User: The target is prefoldin subunit 4 from Agaricomycetes: MNNMRMLAEEEENDDGTEVTWEDQQRINTFSKLNTRLKSIEERLEELKQEKEALDDLSTELELTDEDDSVLYKIGESFLHLPQPRAMRRLEKDQAVLSAQVLELSAGAEQCEKEMKELKVTLYARFGRAINLDE

The starting nanobody, numbered sequentially, is: QVQLQESGGGLVQPGGSLRLSCAASGLDFSDNRMSWYRQAPGKERELVATTSSSGKKIQYADSVKGRFTISRDNAKNTVSLQMNSLKPEDTAVYYCNLAEIVGYVVNYYWGQGTQVTVSS

Backbone model:
């Protein structure tokens, strides 16, 4: 569970460390990044499973006669396509999927980088008073 | 429900011949590629031969090329493997395999297997 929270609500400033508006913004930003990172990771797992399925399909289409039809998914519909057309569409779908994986991976990496930077700042300010699960 | 049944296995001397047959039911497989795999004790299942739906695309494992011939009869929903010049290393359970493509999914169907034993 990768949640950031303040350990206690403070009505008095007894511990010598105050939560500033800037600190609260960093905490909020860390929380938003963590939520986005979890969403990206979930989507990446789905895309990687789909990529594996398309790779298996590519192997089988290479063994399919060129004058055969295959039931291929286009959008939300299934159409019978001649093998060469299905191969061309599959190559396009694989390229789109690879681009999506690359884009989301870069997004996740950026989220992780920003979260690390915020974690350093917040830990320096609050030390053990803040729970930053990793 | 798709069912595949192999037959034709048995005991044969080195240099002998056998013809395996696989009958399919529950699917008109005239549009599907069919393959033979084999598995020797303690080894992984390996591809032996494959044929496309029309027989135009045929592949063999290097170890059987020139000795084995895959063929199909789409009117009877059968695929056969003629095995000539059999060697002790051909001893294995032979499996019939069918691949069905539905959208992005490949469904694989397997028979129960037939034993081929090449021994003097």
């Amino acid at each position: 569970m990768n949640n950031m929270r303040m350990l206690a609500e403070e009505e008095e400033n007894d511990d010598g460390t105050e939560v500033t508006w800037e600190d609260q913004q960093r905490i909020n930003t860390f929380s938003k990044l963590n939520t986005r990172l979890k969403s990206i990771e979930e989507r990446l797992e789905e895309l990687k499973q789909e990529k594996e399925a398309l790779d298996d399909l590519s192997t089988e289409l290479e063994l399919t006669d060129e004058d055969d039809s295959v039931l291929y998914k286009i959008g939300e519909s299934f159409l019978h396509l001649p093998q060469p057309r299905a191969m061309r569409r599959l190559e396009k779908d694989q390229a789109v999927l690879s681009a999506q994986v690359l884009e989301l991976s870069a997004g996740a990496e950026q989220c992780e980088k920003e979260m690390k930077e915020l974690k350093v700042t917040l830990y320096a300010r609050f030390g053990r008073a803040i729970n930053l699960d990793e | 429900q798709v069912q595949l049944q192999e037959s034709g296995g048995g005991l044969v001397q080195p240099g002998g011949s056998l013809r395996l047959s696989c009958a399919a039911s529950g699917l008109d497989f005239s549009d599907n590629r069919m393959s033979w795999y084999r598995q020797a004790p303690g080894k992984e299942r390996e591809l032996v031969a494959t044929t496309s739906s029309s027989g135009k695309k045929i592949q063999y494992a290097d170890s059987v090329k020139g000795r084995f011939t895959i063929s199909r009869d789409n009117a009877k929903n059968t695929v056969s493997l003629q095995m000539n010049s059999l060697k002790p290393e051909d001893t294995a359970v032979y499996y019939c395999n069918l691949a069905e493509i539905v959208g992005y999914v490949v469904n694989y169907y397997w028979g129960q297997g037939t034993q081929v034993t090449v021994s003097s």

Advisor: All structures and binding effects here are computed, and none has been tested experimentally.

User: What does Ile101→Leu + Val106→Ser do to the nanobody?

Advisor: It is expected to reduce affinity. Both original CDR3 residues rest against the target's helical Leu57 and Glu60, and Val106 also meets its Asp56. The variant cannot be placed reliably, so lost nonpolar packing is only a possible cause. The starting design remains the reference, the best so far.

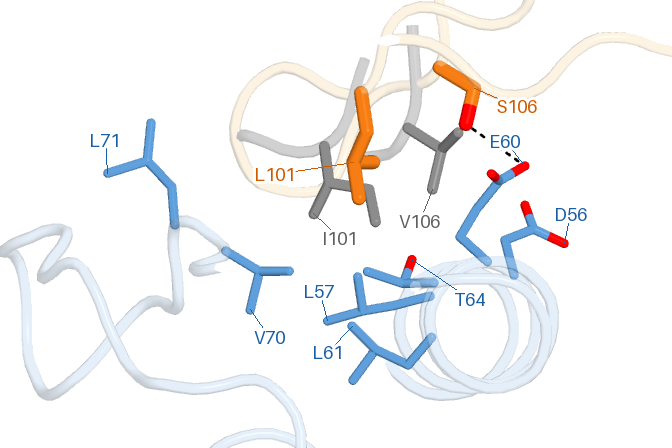
Ile101→Leu + Val106→Ser near target Leu57 and Glu60, with old side chains gray, new ones orange and target residues blue. The close-ups each come from a single predicted structure, whose polar contacts are dashed; some don't hold up in repeat predictions, and the text doesn't count them.

User: And Ser52→Ile + Val106→Met?

Advisor: Predicted affinity falls sharply, and no dependable binding pose emerges. Isoleucine cannot keep the hydrogen bond from CDR2's Ser52 to target Asp65, while methionine may fit the helix poorly. Either edit could be responsible.

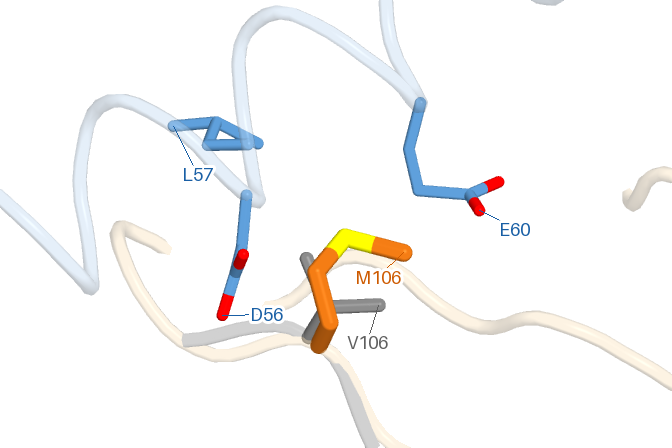
Val106→Met beside target Asp56, Leu57 and Glu60.

User: What about Ala99→Pro?

Advisor: It is predicted to be beneficial and becomes the reference. Like alanine, proline lies against target Glu60, but contacts appear elsewhere: binder Arg33 reaches target Leu63, Ile101 meets target Val70, and the Ser53 backbone bonds to target Asp65. Proline's ring may hold CDR3 in a useful shape.

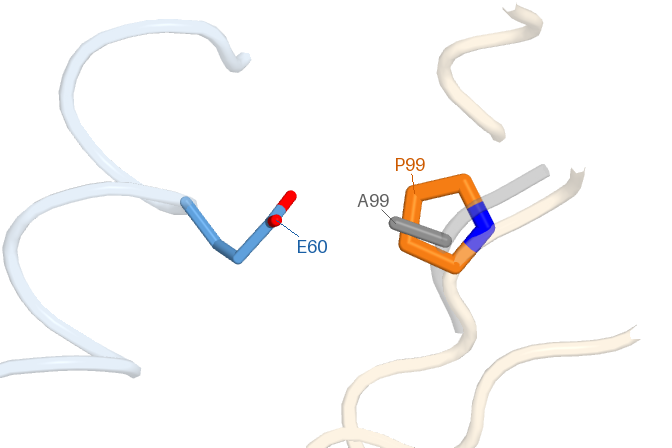
Ala99→Pro beside target Glu60.

User: How does Phe29→Tyr + Tyr108→Arg fare?

Advisor: It scores above the reference, and both edits carry forward. Binder Tyr108 hydrogen-bonds to target Glu60, whereas arginine forms salt bridges with both Asp56 and Glu60, plausibly suiting this acidic helix. Binder position 29 makes no lasting contact either way, though its contribution cannot be excluded.

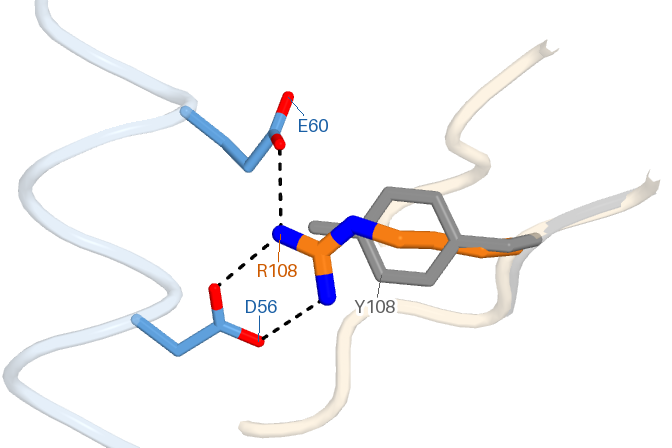
Tyr108→Arg with target Asp56 and Glu60.

User: What happens with Val106→Ala?

Advisor: It is computed to be unfavorable. Alanine gives up valine's packing against target Asp56, Leu57 and Glu60. Binder Val105 takes over those contacts, while Tyr104 loses target Leu54 and Tyr72, suggesting that the smaller side chain lets CDR3 slip.

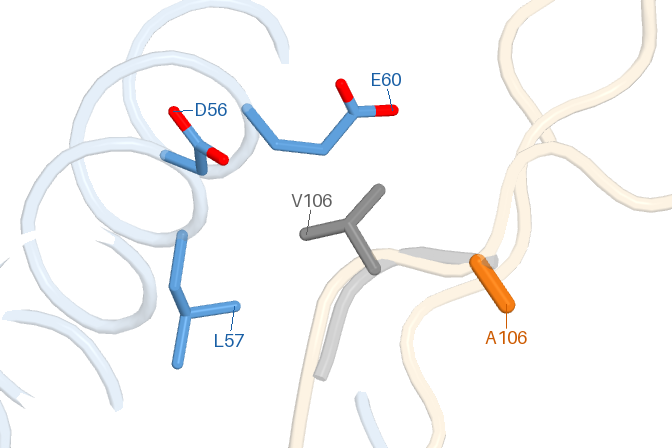
Val106→Ala facing target Asp56, Leu57 and Glu60.

User: And Ser52→Asp + Pro99→Val + Arg108→Tyr?

Advisor: This trial scores far below the reference, with no trustworthy pose. Aspartate may be repelled by serine's former partner, target Asp65. The proline's rigidity and the arginine's salt bridges also go, so the causes cannot be separated.

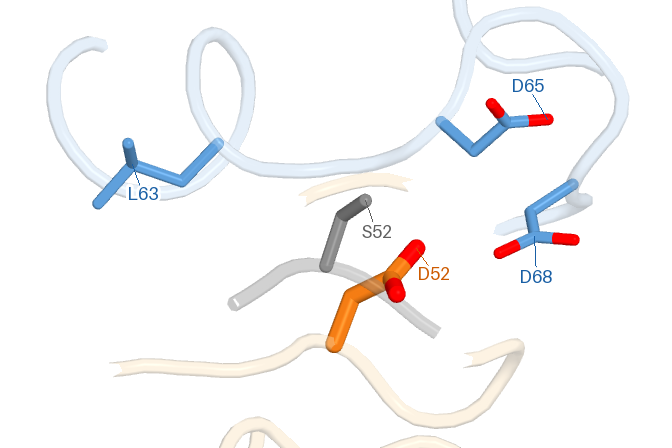
Ser52→Asp near target Leu63, Asp65 and Asp68.

User: What comes of Arg33→Tyr + Lys56→Tyr?

Advisor: The pair is predicted to be strongly deleterious. Binder Tyr33 still touches target Leu63, but a hydrogen bond replaces the salt bridge to Glu60. Binder Tyr56 loses the bridge to target Asp67 and only grazes Asp65. Removing two positive charges probably suits this acidic surface poorly.

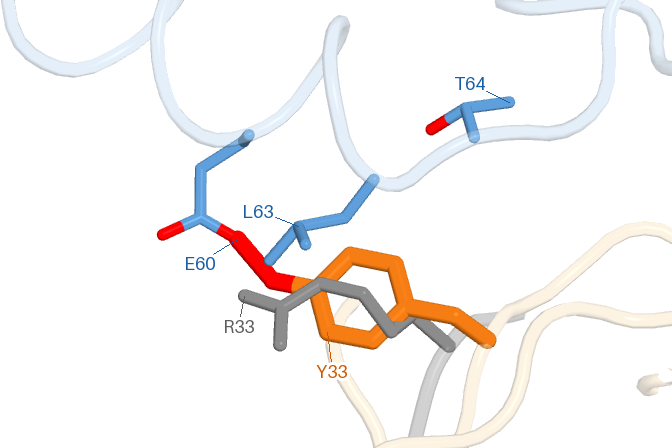
Arg33→Tyr with target Glu60, Leu63 and Thr64.

User: How about Asp31→Thr + Ser54→Asp + Ile101→Tyr?

Advisor: Predicted affinity falls steeply, and the variant's placement is uncertain. In the reference, Ser54 bonds to target Asp65, Asp31 touches target Asp68, and Ile101 nestles among target Leu57, Leu61 and Val70. Repulsion from the new aspartate or crowding by tyrosine could explain the drop.

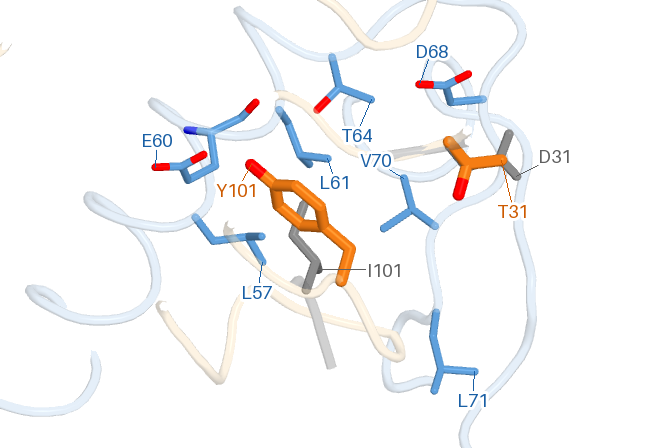
Ile101→Tyr + Asp31→Thr laid onto the reference pose, near target Leu57, Asp68 and Val70.

User: What does Tyr104→Asp + Arg108→Lys do?

Advisor: It is expected to reduce affinity greatly. Binder Tyr104 lies against target Leu54, Tyr72 and Lys73 and hydrogen-bonds to Asp93, whereas the short, charged aspartate makes only glancing contacts. Lysine keeps the bridge to target Asp56 but not Glu60. Both losses may matter.

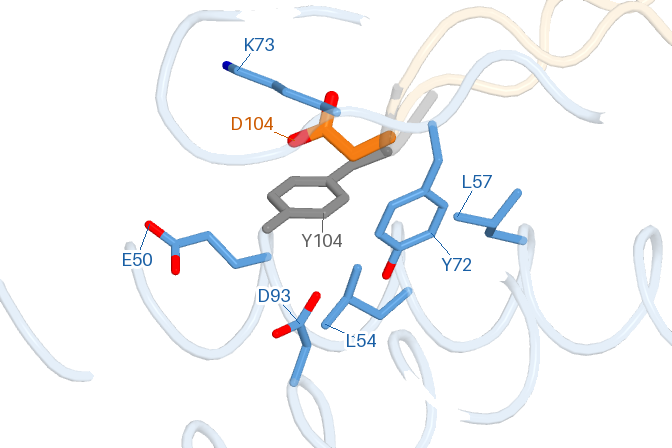
Tyr104→Asp among target Leu54, Tyr72, Lys73 and Asp93.

User: And Val106→Glu?

Advisor: It is computed to be highly unfavorable. Glutamate holds none of valine's contacts, binder Val105 again steps in, and Ile101 loses target Leu57. A negative charge is probably unwelcome between target Asp56 and Glu60.

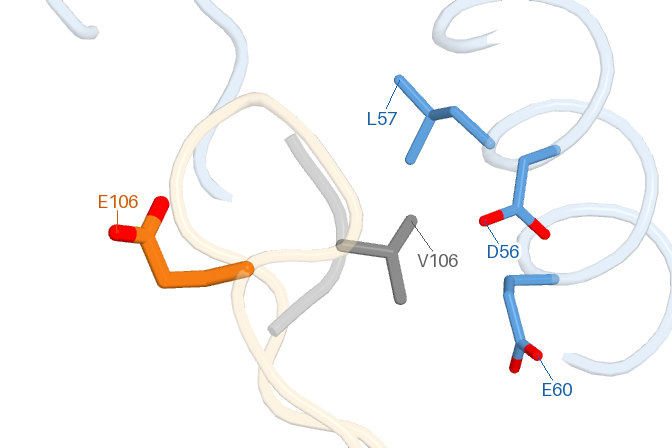
Val106→Glu near target Asp56, Leu57 and Glu60.

User: What about Asp31→Gly?

Advisor: It is predicted to be neutral, so the reference stays. This CDR1 aspartate presses against target Asp68 despite their like charges, while glycine hardly reaches it. Relieved repulsion may offset lost packing.

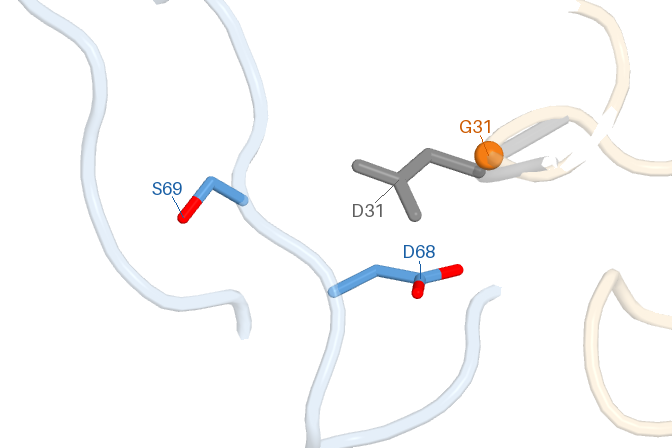
Asp31→Gly beside target Asp68 and Ser69.

User: How does Thr50→Asp + Tyr104→Gln compare?

Advisor: It scores about level with the reference and is not kept. Glutamine preserves packing with target Leu54 and Tyr72 and the hydrogen bond to Asp93, suggesting that an aromatic ring is dispensable. Binder position 50 has no stable contact before or after.

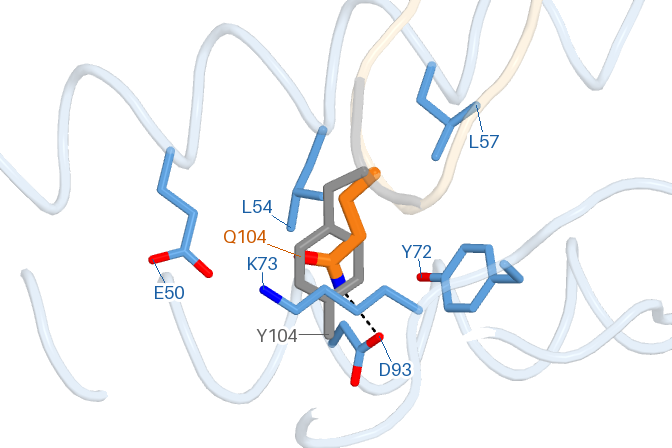
Tyr104→Gln with target Leu54, Tyr72 and Asp93.

User: And Val106→Ile?

Advisor: Predicted affinity is essentially unchanged, and valine stays. Isoleucine retains target Asp56 and Glu60, though Leu57 and a few contacts elsewhere drop out. Its similar branched, nonpolar shape probably explains the tolerance.

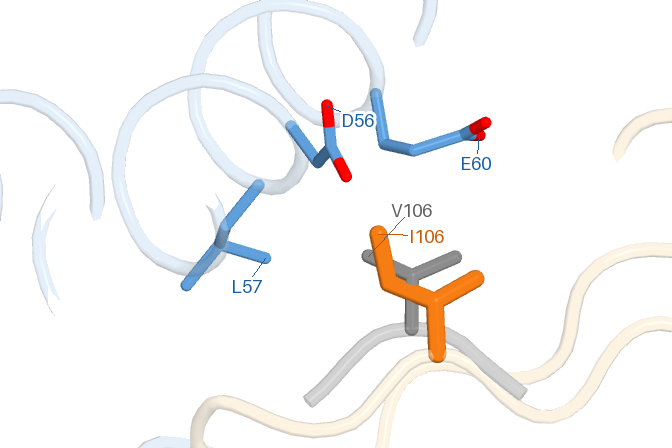
Val106→Ile beside target Asp56, Leu57 and Glu60.

User: What happens with Ser53→Phe + Ser54→Arg + Tyr104→Leu?

Advisor: This is expected to enhance affinity and becomes the reference. Binder Arg54 keeps the backbone bond to target Asp65, adds a bond to the Asp67 backbone and forms a salt bridge with Asp68. That may outweigh Phe53 giving up serine's hydrogen bonds to this acidic loop. Binder Leu104 preserves tyrosine's packing without the bond to target Asp93. CDR1 also engages a target strand, with Tyr29 and Ser30 contacting its Leu71 and Asp31 bonding to its Ser69. No single edit can take the credit.

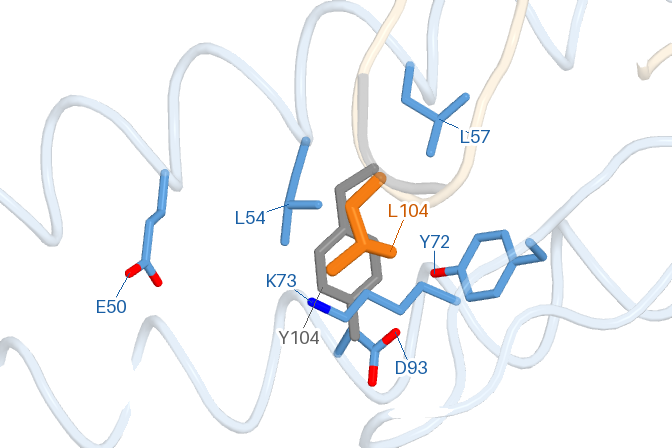
Tyr104→Leu among target Leu54, Tyr72 and Lys73.

User: And Tyr29→Asp + Leu104→Phe + Val105→Pro?

Advisor: It is predicted to be deleterious. Binder position 29 trades target Leu71 for His80, and Phe104 leaves the target's Tyr72 and Lys73 to lie along its helical Ala53, Leu54 and Leu57. Proline, like valine, only brushes target Ala53 but may reshape CDR3. Other contacts are gained, so the cause is unclear.

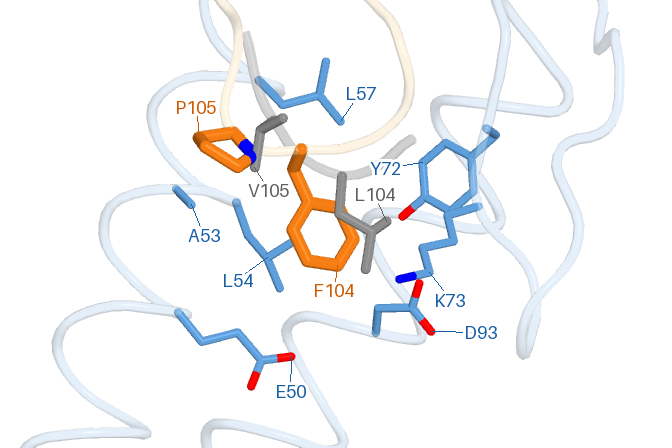
Leu104→Phe + Val105→Pro near target Ala53, Leu54, Leu57 and Tyr72.

User: Which design is best overall?

Advisor: The one carrying Phe29→Tyr + Ser53→Phe + Ser54→Arg + Ala99→Pro + Tyr104→Leu + Tyr108→Arg scores far above the start, with moderate confidence in its modeled interface: QVQLQESGGGLVQPGGSLRLSCAASGLDYSDNRMSWYRQAPGKERELVATTSFRGKKIQYADSVKGRFTISRDNAKNTVSLQMNSLKPEDTAVYYCNLPEIVGLVVNRYWGQGTQVTVSS

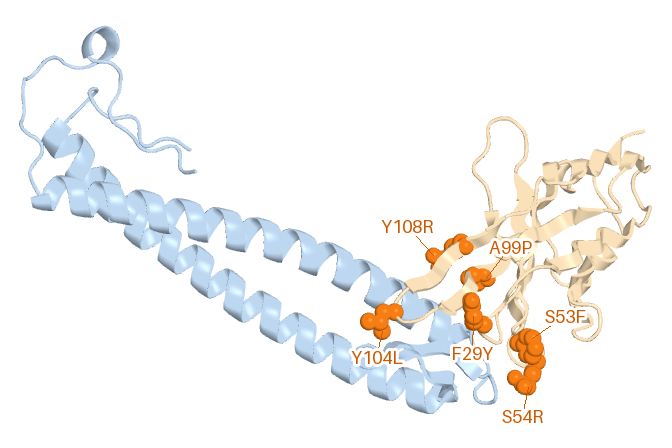
The final complex, with the target pale blue, the binder pale orange and changed side chains as orange spheres.

User: What does this target want from a binder?

Advisor: The predictions favor positive charge facing its acidic helix and loop: binder Arg33, Arg54, Lys56 and Arg108 pair with target Glu60, Asp68, Asp67 and Asp56, respectively. They also favor proline at binder position 99, branched nonpolar side chains at 101 and 106, and an uncharged residue at 104 that reaches target Leu54 and Tyr72. The best model has hydrogen bonds from binder Ser52 and Lys57 to the target loop, and from CDR1 and Gly103 to the adjoining strand.

They disfavor shrinking binder Val106 or making it acidic. Less certainly, because those edits come in combinations, they argue against acids at binder positions 52, 54 and 104, and against replacing the salt-bridging residues with tyrosine.